The surface this nanobody covered was one flank of an HMA domain-containing protein from Brachyspira: a helix carrying both positive and negative side chains, the loop after it, and a neighbouring strand with backbone groups free to pair. All structures and outcomes described here were computed, and none was measured.

The target sequence was MKNVTIKIKGMGCQNCVKAVTEELSALDGVSKVNVSLENACAEVEYDESKVSTDKMLDTIKELEYEPSL

The starting nanobody, numbered sequentially along its chain, was QVQLQESGGGLVQAGGSLRLSCAVSGSDFSIDTMGWYRQAPGKQREFVASISDGGSTRYRDSVKGRFTISRDNAKNTVYLQMNSLKPEDTAVYYCNAILTLPEYPNNLYAYWGQGTQVTVSS

Predicted structure:
């Protein structure tokens, strides 16, 4: 298991936070997600053999937010 | 620390019923959404059903009319009543909770249970 913090621009409301939380947690290999509106980031615990950080970035981009590491 | 524990899985014949339970335990939290996902061997984990704190429900199309999700807020427990089970419903079923903690009320946290096996024989 590894941990990553992903910075996310464009989250302006709690519904945005919920969408990011739901989509990241649904990725196979993700075990914990903490998305913070105030800090504009997601903290993710994941199994690096099942899911990559690139996949997490793509997931957030598909929601039309701007992720970065 | 928050933990989710599923129960109620087992072996059942096609056309039968099972009721899954998932209890959320730990220190002070507020549950926004609870739900069920499932994963068959060699397949991706897929959404089954969810229920919001307001009682609004969502279902995967293939389970609509057969599965019913409900929650008991006093027990922090979500249930999945599975009727008219089919062999294709065979999977490990995982409970998911999206919650807030009082220290960071604008943060959302997602937690998973360990899973409970459901096997539907033909």
């Amino acid at each position: 298991m590894k941990n990553v913090t992903i910075k996310i621009k464009g989250m302006g409301c709690q519904n945005c936070v919920k969408a990011v939380t739901e989509e990241l947690s649904a990725l196979d290999g993700v075990s914990k997600v903490n998305v913070s509106l105030e800090n504009a980031c997601a903290e993710v615990e994941y199994d690096e053999s099942k899911v990559s950080t690139d996949k997490m970035l793509d997931t957030i981009k598909e929601l039309e937010y701007e992720p970065s590491l | 620390q928050v933990q989710l524990q599923e129960s109620g899985g087992g072996l059942v014949q096609a056309g039968g019923s099972l009721r899954l339970s998932c209890a959320v335990s730990g220190s002070d939290f507020s549950i926004d959404t609870m739900g069920w996902y499932r994963q068959a061997p060699g397949k991706q984990r897929e959404f089954v059903a969810s229920i919001s704190d307001g009682g609004s429900t969502r279902y995967r199309d293939s389970v609509k009319g057969r599965f019913t999700i409900s929650r008991d807020n006093a027990k922090n427990t979500v249930y999945l009543q599975m009727n008219s089970l089919k062999p294709e419903d065979t999977a490990v079923y995982y409970c998911n909770a999206i919650l807030t903690l009082p220290e960071y009320p604008n943060n959302l946290y997602a937690y998973w249970g360990q899973g409970t096996q459901v096997t539907v024989s033909s």

The binder's CDR3 ran along the target strand, with L108 and A110 making backbone hydrogen bonds to target V35 and V33. On the helix, binder I98 rested against T21 and E22, while D32 of CDR1 formed a salt bridge with K18. Framework residues Y37, Q39, R45 and W112 covered the end of the helix and the loop, around target S25 to D28.

Trial 1 introduced N106L and L108T, and the prediction placed the pair above the starting design. N106 had made a backbone hydrogen bond to target Q14, whereas the leucine lay against target L37 and paired with its backbone. T108 gave up contact with target V17 but kept the V35 pairing and added a hydrogen bond to Q14. Longer pairing along the strand may have helped, though the two mutations could not be separated here. This became the running best.

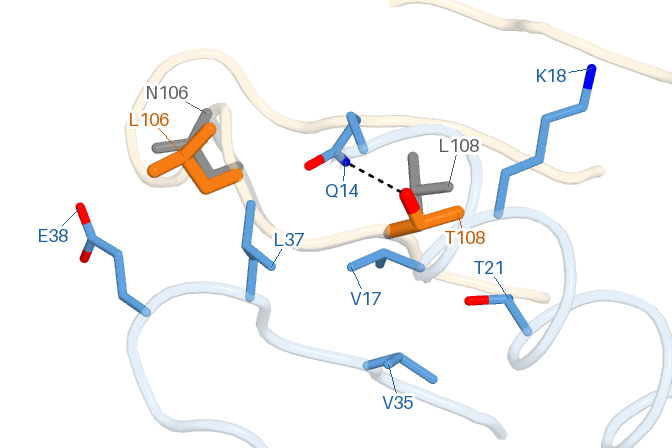
N106L and L108T near target Q14, T21, V35 and L37, with old side chains in gray, new ones in orange and target residues in blue. Dashes in these pictures mark polar contacts in a single prediction; the text follows the consensus of the predictions, so the two can differ.

With I98L, L106G and N107Y in place in trial 2, the binder was predicted to fall far short of the running best. It could not be placed reliably on the target, so there were no new contacts to read. The mutations altered residues that had touched target T21, E22, N34, S36 and L37, and glycine could also have loosened the loop. None was kept.

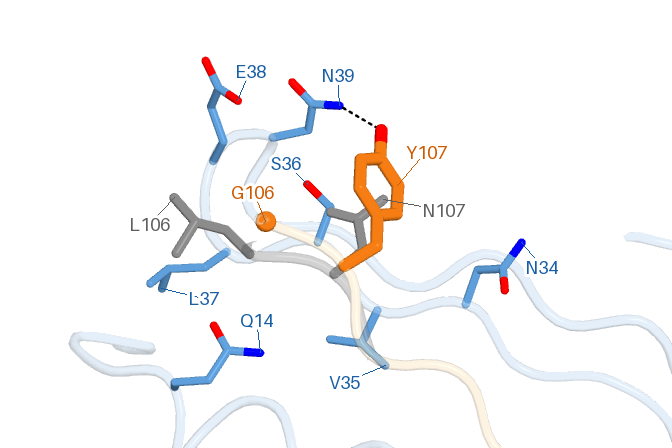
L106G and N107Y beside target N34, S36 and L37.

In trial 3, under L106M and Y109D, predicted binding went down. Methionine reproduced the leucine's contacts with target L37. Aspartate traded the ring that had lain against target N34 for a hydrogen bond to it, while binder N107 lost its own bond to N34. The new bond may have been poor compensation for the ring, but either mutation could have been responsible, and both were dropped.

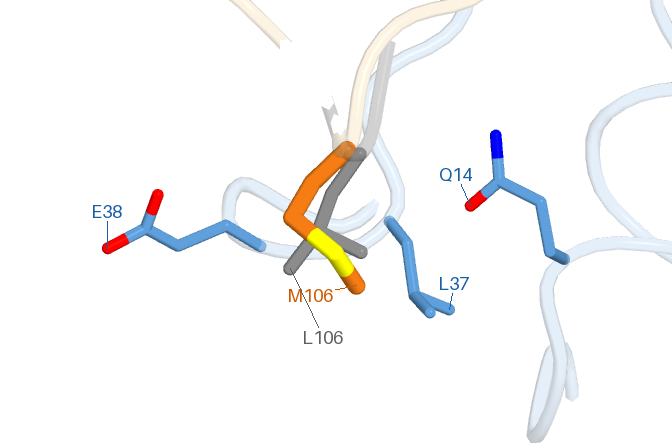
L106M near target Q14, L37 and E38.

Trial 4 tested N107T, and this binder was expected to bind more strongly than the running best. The asparagine had hydrogen-bonded to target N34 and S36. Threonine kept the S36 bond and fitted against N34, V35 and S36. Its branched side chain favors an extended backbone, which probably suited a segment running beside a strand. It was carried forward.

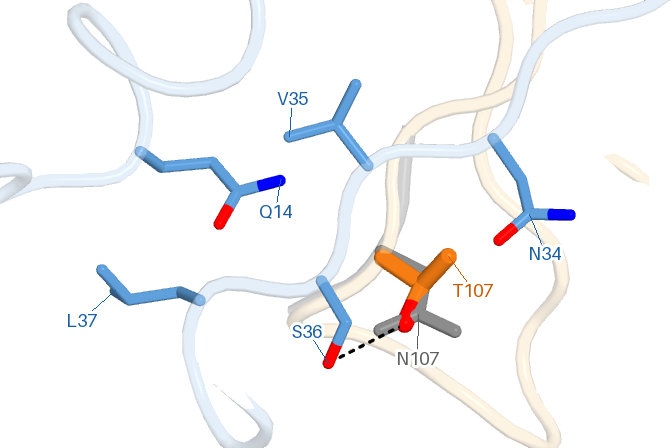
N107T alongside target N34, V35 and S36.

Trial 5 combined P105S with T107N, which the calculation put below the running best. Proline and serine at 105 both only grazed target Q14. The restored asparagine regained its bond to target N34 but lost the closer fit along the strand. Undoing the previous mutation could explain the drop without any contribution from the serine. Both were discarded.

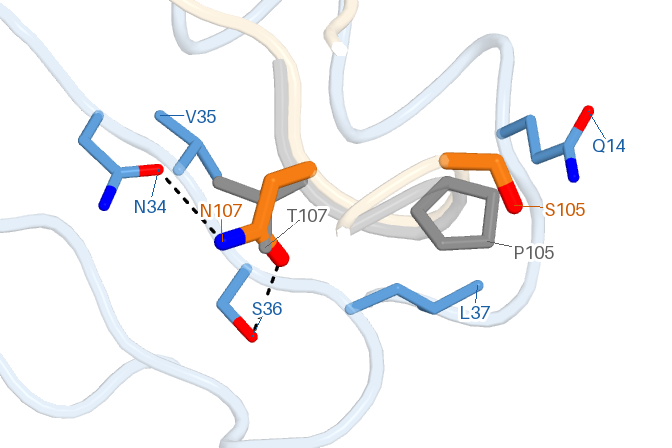
P105S and T107N with target Q14, N34 and S36.

With T33I and A110S in trial 6, the binder was predicted to outbind the running best. In CDR1, T33 had scarcely reached target E22, and the larger isoleucine settled against it. S110 kept the backbone pairing with target V33 and added a hydrogen bond to S25 on the helix. Binder R58, in CDR2, also gained a salt bridge to E22. Any of these could have contributed, and both mutations entered the running best.

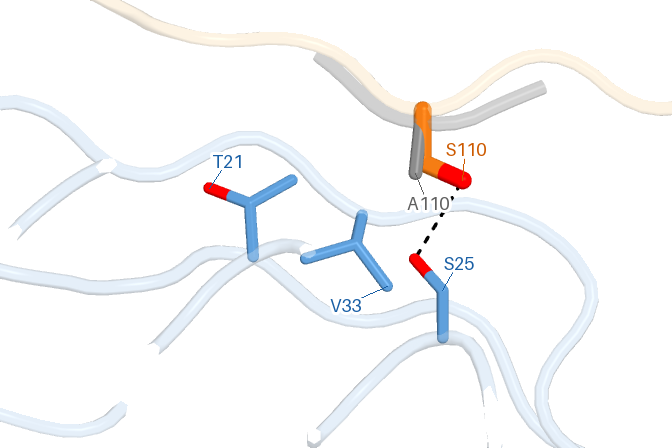
A110S among target T21, S25 and V33.

In trial 7, with D32T, predicted binding fell. Threonine still touched target K18 but could not replace the aspartate's salt bridge. The likely cost was leaving that lysine without an acidic partner, and D32 stayed.

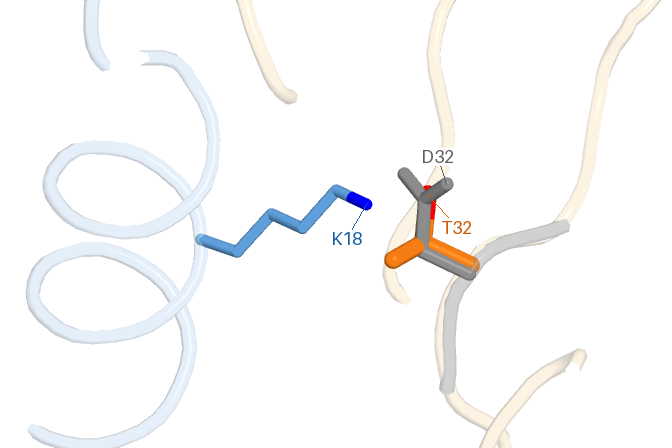
D32T next to target K18.

Trial 8 evaluated Y109F, and the modelled binding was about as strong as that of the running best. Both rings lay against target N34, suggesting that the tyrosine hydroxyl added little. The running best kept its tyrosine.

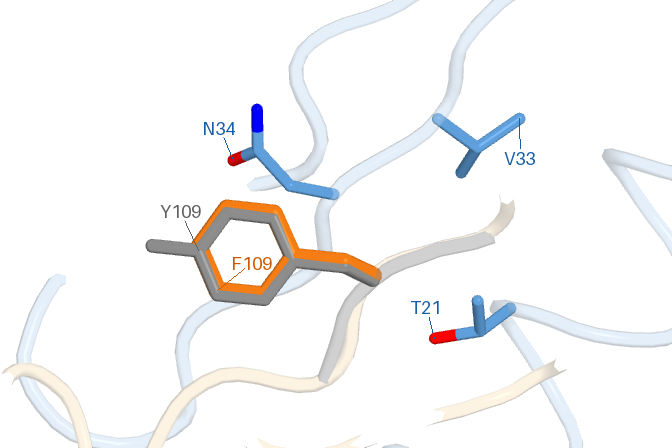
Y109F near target T21, V33 and N34.

Trial 9 paired R58K with Y109F, and the prediction placed the result level with the running best. Lysine preserved the arginine's salt bridge to target E22, and phenylalanine preserved the contact with target N34. The chemistry was conserved at both sites, and neither mutation was adopted.

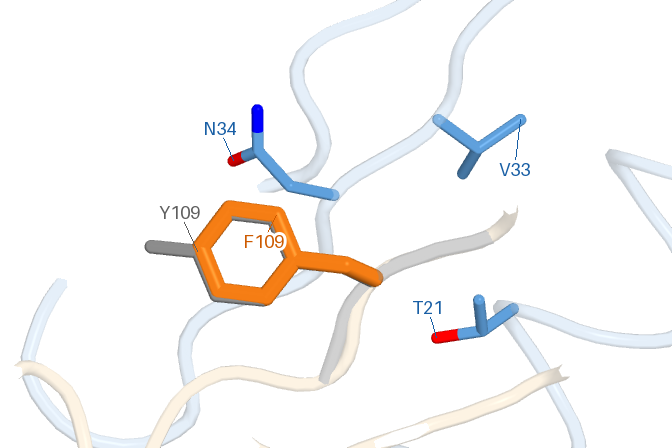
Y109F with target T21, V33 and N34 drawn.

With T100E and P105S in trial 10, the binder was predicted to underperform the running best by a wide margin. T100, in CDR3, had only brushed target Q14, whereas glutamate lay against it and formed a hydrogen bond. S105 remained peripheral, and binder L106 lost a contact with target E38. These contacts did not explain so large a fall, though an altered loop conformation might. Both mutations were dropped.

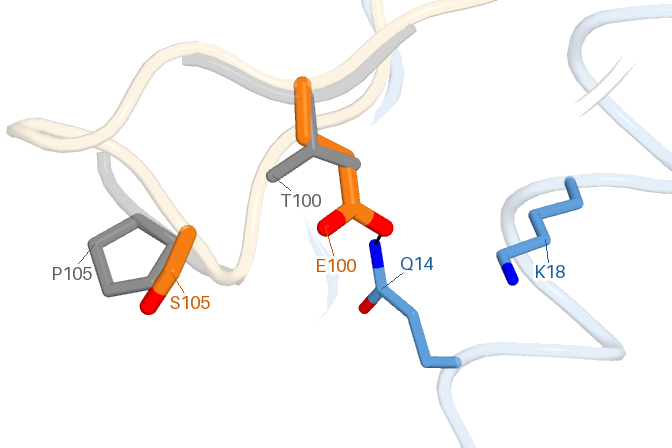
T100E and P105S near target Q14 and K18.

In trial 11, with T100Y and Y109F, expected binding dropped sharply. The tyrosine at 100 reached target Q14 and K18, but binder T108 lost contact with K18 and R58 lost its salt bridge to E22. F109 still lay against N34. Since Y109F alone had been neutral, the bulky residue at 100 was the likelier cause, perhaps by shifting the binder on the helix. Neither was kept.

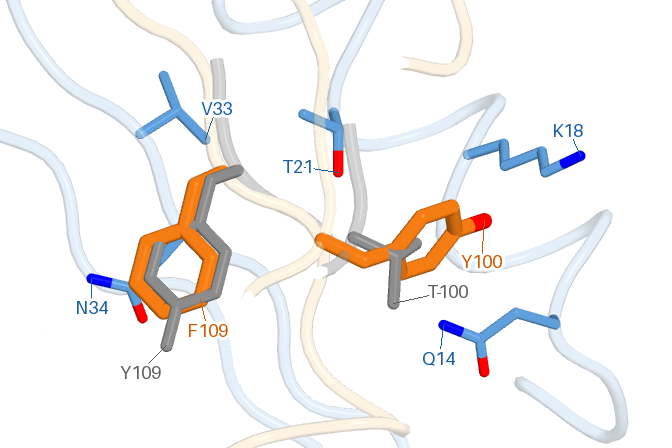
T100Y and Y109F with target Q14, K18 and N34.

Trial 12 tested D32Q, I98T and Y109M, and this binder was predicted to bind far more weakly than the running best. No dependable model of the complex emerged. The mutations removed the charge facing target K18, a hydrophobic side chain against T21 and E22, and the ring against N34, so the loss could not be assigned to one site. The running best was unchanged.

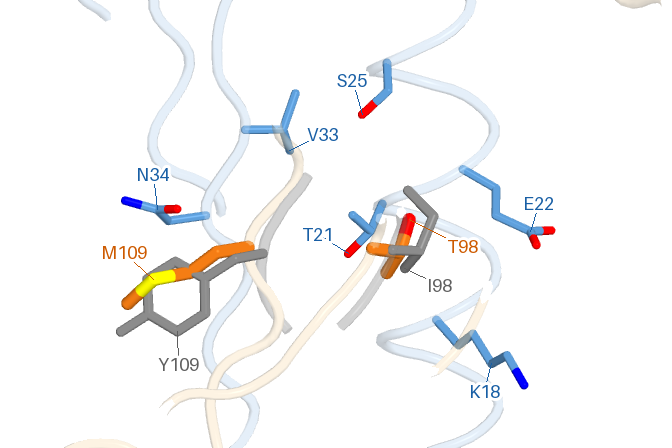
I98T and Y109M near target T21, E22 and N34.

Trial 13 made R58K alone, which the calculation placed about level with the running best. This time the lysine hardly reached target E22, where arginine had formed a salt bridge. That particular bridge therefore seemed to contribute little. R58 was retained.

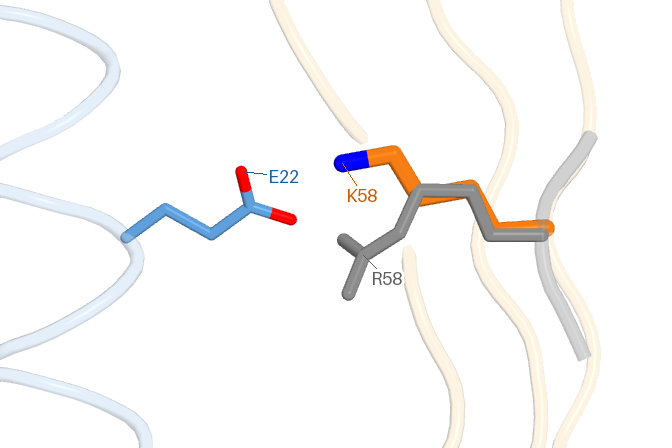
R58K beside target E22.

With D32Q, R58K and S110T in trial 14, the binder was predicted to outbind the running best. Q32 stayed against target K18 without a salt bridge, but binder D53 in CDR2 now supplied one, which may explain why losing D32 was tolerated here. K58 bridged to target E22, and binder S50 gained a hydrogen bond to the same glutamate.

On the strand, T110 gave up the serine's bond to target S25 but kept the V33 pairing, added another bond to that backbone and nestled against the valine. Binder T108 lost its bond to Q14 and gained contact with V17. With so much rearranged, no single mutation could take the credit, and all three were carried forward.

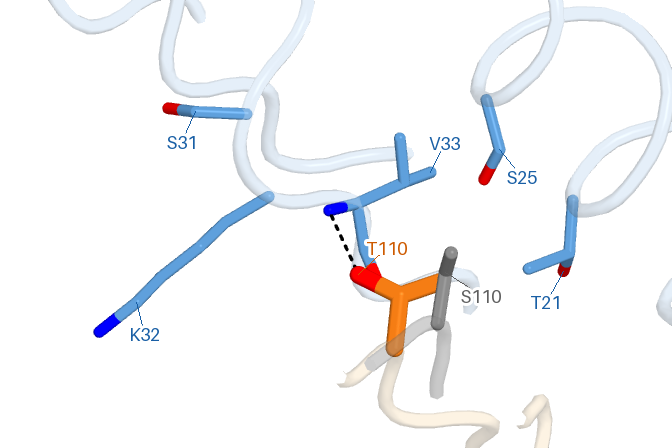
S110T near target S25, K32 and V33.

In trial 15, with Y109I, predicted binding went down steeply. Isoleucine still touched target N34, but the neighbouring binder residue T108 lost its backbone hydrogen bond to N34. A branched aliphatic side chain apparently could not stand in for a flat ring, and may have disturbed the strand pairing. It was not kept.

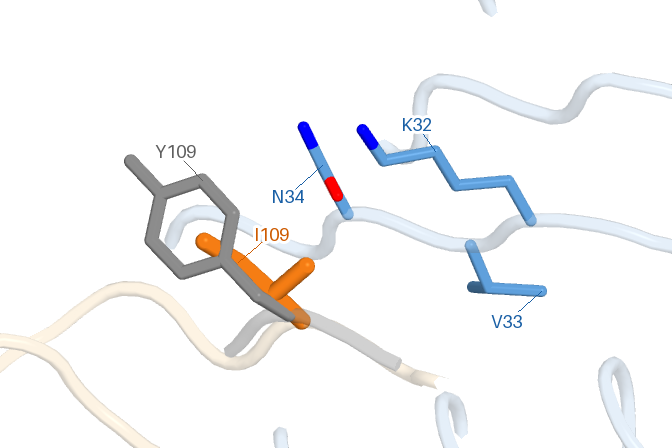
Y109I alongside target K32, V33 and N34.

Trial 16 evaluated the reversion T108L, and this binder was expected to bind more weakly than the running best. The threonine had touched target V17 and T21 while hydrogen-bonding to T21, N34 and the V35 backbone. Leucine touched V17, K18 and T21, but of those bonds it kept only the backbone pairing with V35. This site between helix and strand seemed to favor a small side chain with a hydroxyl over a larger hydrophobic one. T108 stayed.

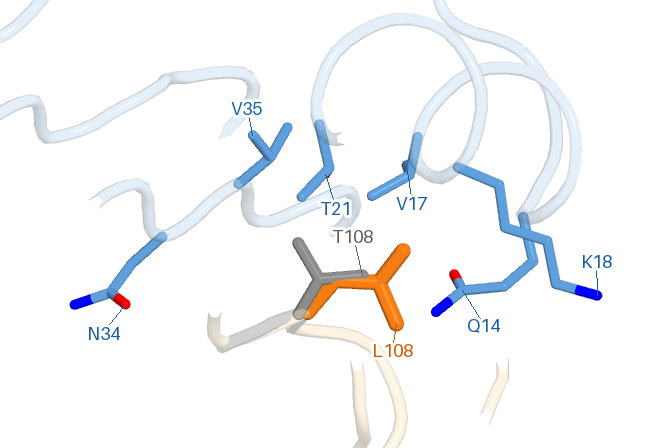
T108L among target V17, K18, T21 and V35.

Trial 17 introduced P105V, and the prediction put it below the running best. Neither residue did more than skim target Q14, so the contacts offered no explanation. Proline may have helped hold CDR3 in shape, which would also fit the two losses involving P105S. The proline was retained.

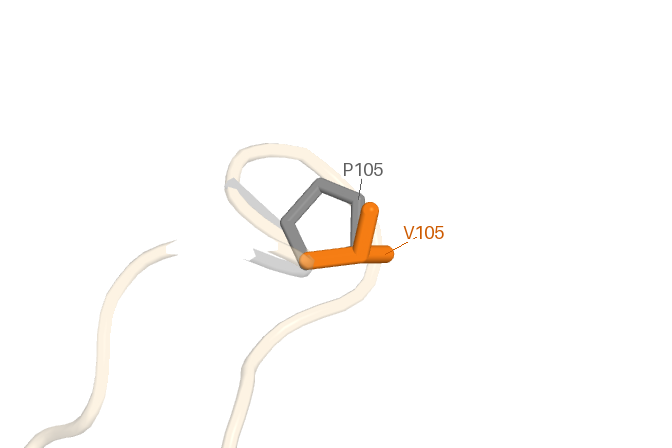
P105V, with no target residue close enough to be drawn.

With I98V and L106F in trial 18, the binder was predicted to fall well behind the running best. The shorter valine kept contact with target T21 but no longer reached E22. Phenylalanine preserved the pairing with target L37 and also touched E38, while binder T108 lost hydrogen bonds to N34 and the V35 backbone. Either a gap at the helix or extra bulk at the strand's end could have unsettled the loop. Both were dropped.

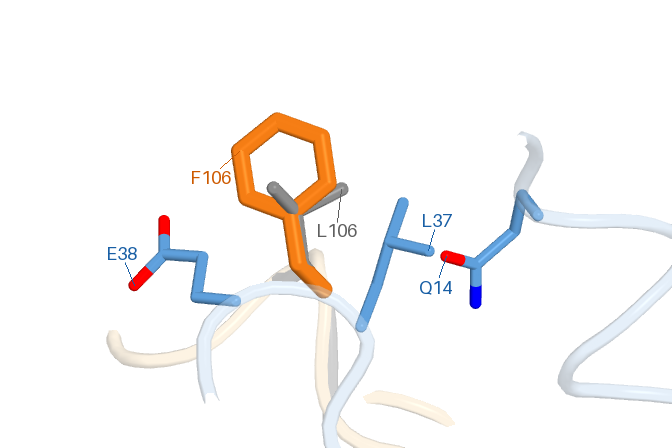
L106F near target Q14, L37 and E38.

In trial 19, with S52D and Y109F, predicted binding went up. S52 in CDR2 had made no steady contact, and the aspartate came just within reach of target K18. F109 lay against N34 as the tyrosine had, and binder L106 regained contact with target E38. Extra negative charge near the lysine was a plausible cause, given that Y109F had been neutral earlier, but S52D was never tested alone. Both mutations were kept.

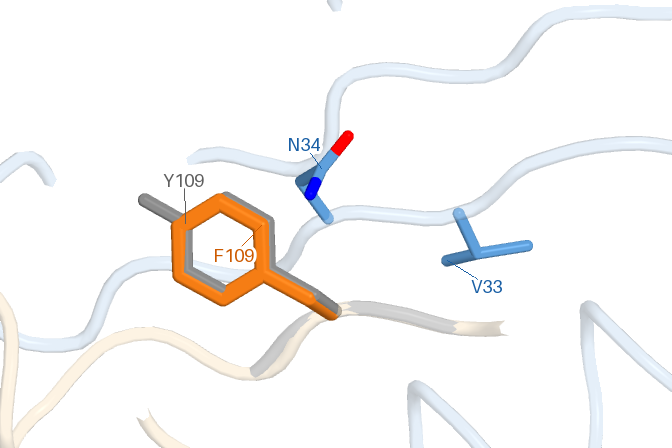
Y109F beside target V33 and N34.

That design was the best of the run, with a confidently modelled interface and predicted binding far better than at the start. It carried D32Q, T33I, S52D, R58K, N106L, N107T, L108T, Y109F and A110T.

Its sequence was QVQLQESGGGLVQAGGSLRLSCAVSGSDFSIQIMGWYRQAPGKQREFVASIDDGGSTKYRDSVKGRFTISRDNAKNTVYLQMNSLKPEDTAVYYCNAILTLPEYPLTTFTYWGQGTQVTVSS

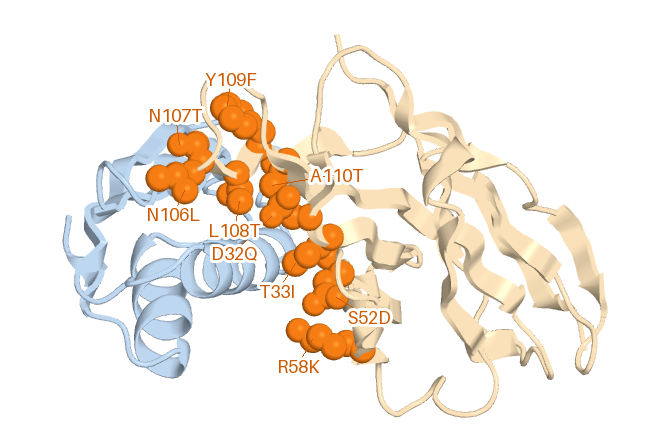
The whole final complex, with the target in pale blue, the binder in pale orange and side chains that differ from the start as orange spheres.

Taken together, the predictions favored a CDR3 that paired with the target strand, through binder positions 106, 108 and 110 opposite target L37, V35 and V33. Threonine was preferred to asparagine at 107, beside target S36, and to leucine at 108, where it could bond to target T21. Position 109 did best with an aromatic ring against target N34, whether tyrosine or phenylalanine. Leucine at 106 and threonine at 110 belonged to the best design, though each arrived with other mutations.

On the helix, the predictions favored an acidic partner for target K18, supplied first by binder D32 and later by D53, with D52 nearby. Target E22 was met by isoleucines at 33 and 98, the hydroxyl of S50 and a basic residue at 58, where arginine and lysine did about equally well. Framework Y37, R45 and W112 covered the helix end and loop, but were never varied.

The changes to avoid, by these predictions, were leaving target K18 without a counter-charge, replacing the ring at 109 with a non-aromatic residue, and removing P105. Larger residues at 100 and substitutions of I98 also accompanied large predicted losses, although only in combination with other mutations. Added side-chain contacts were a poor guide on their own, particularly when hydrogen bonds along the strand were lost in exchange.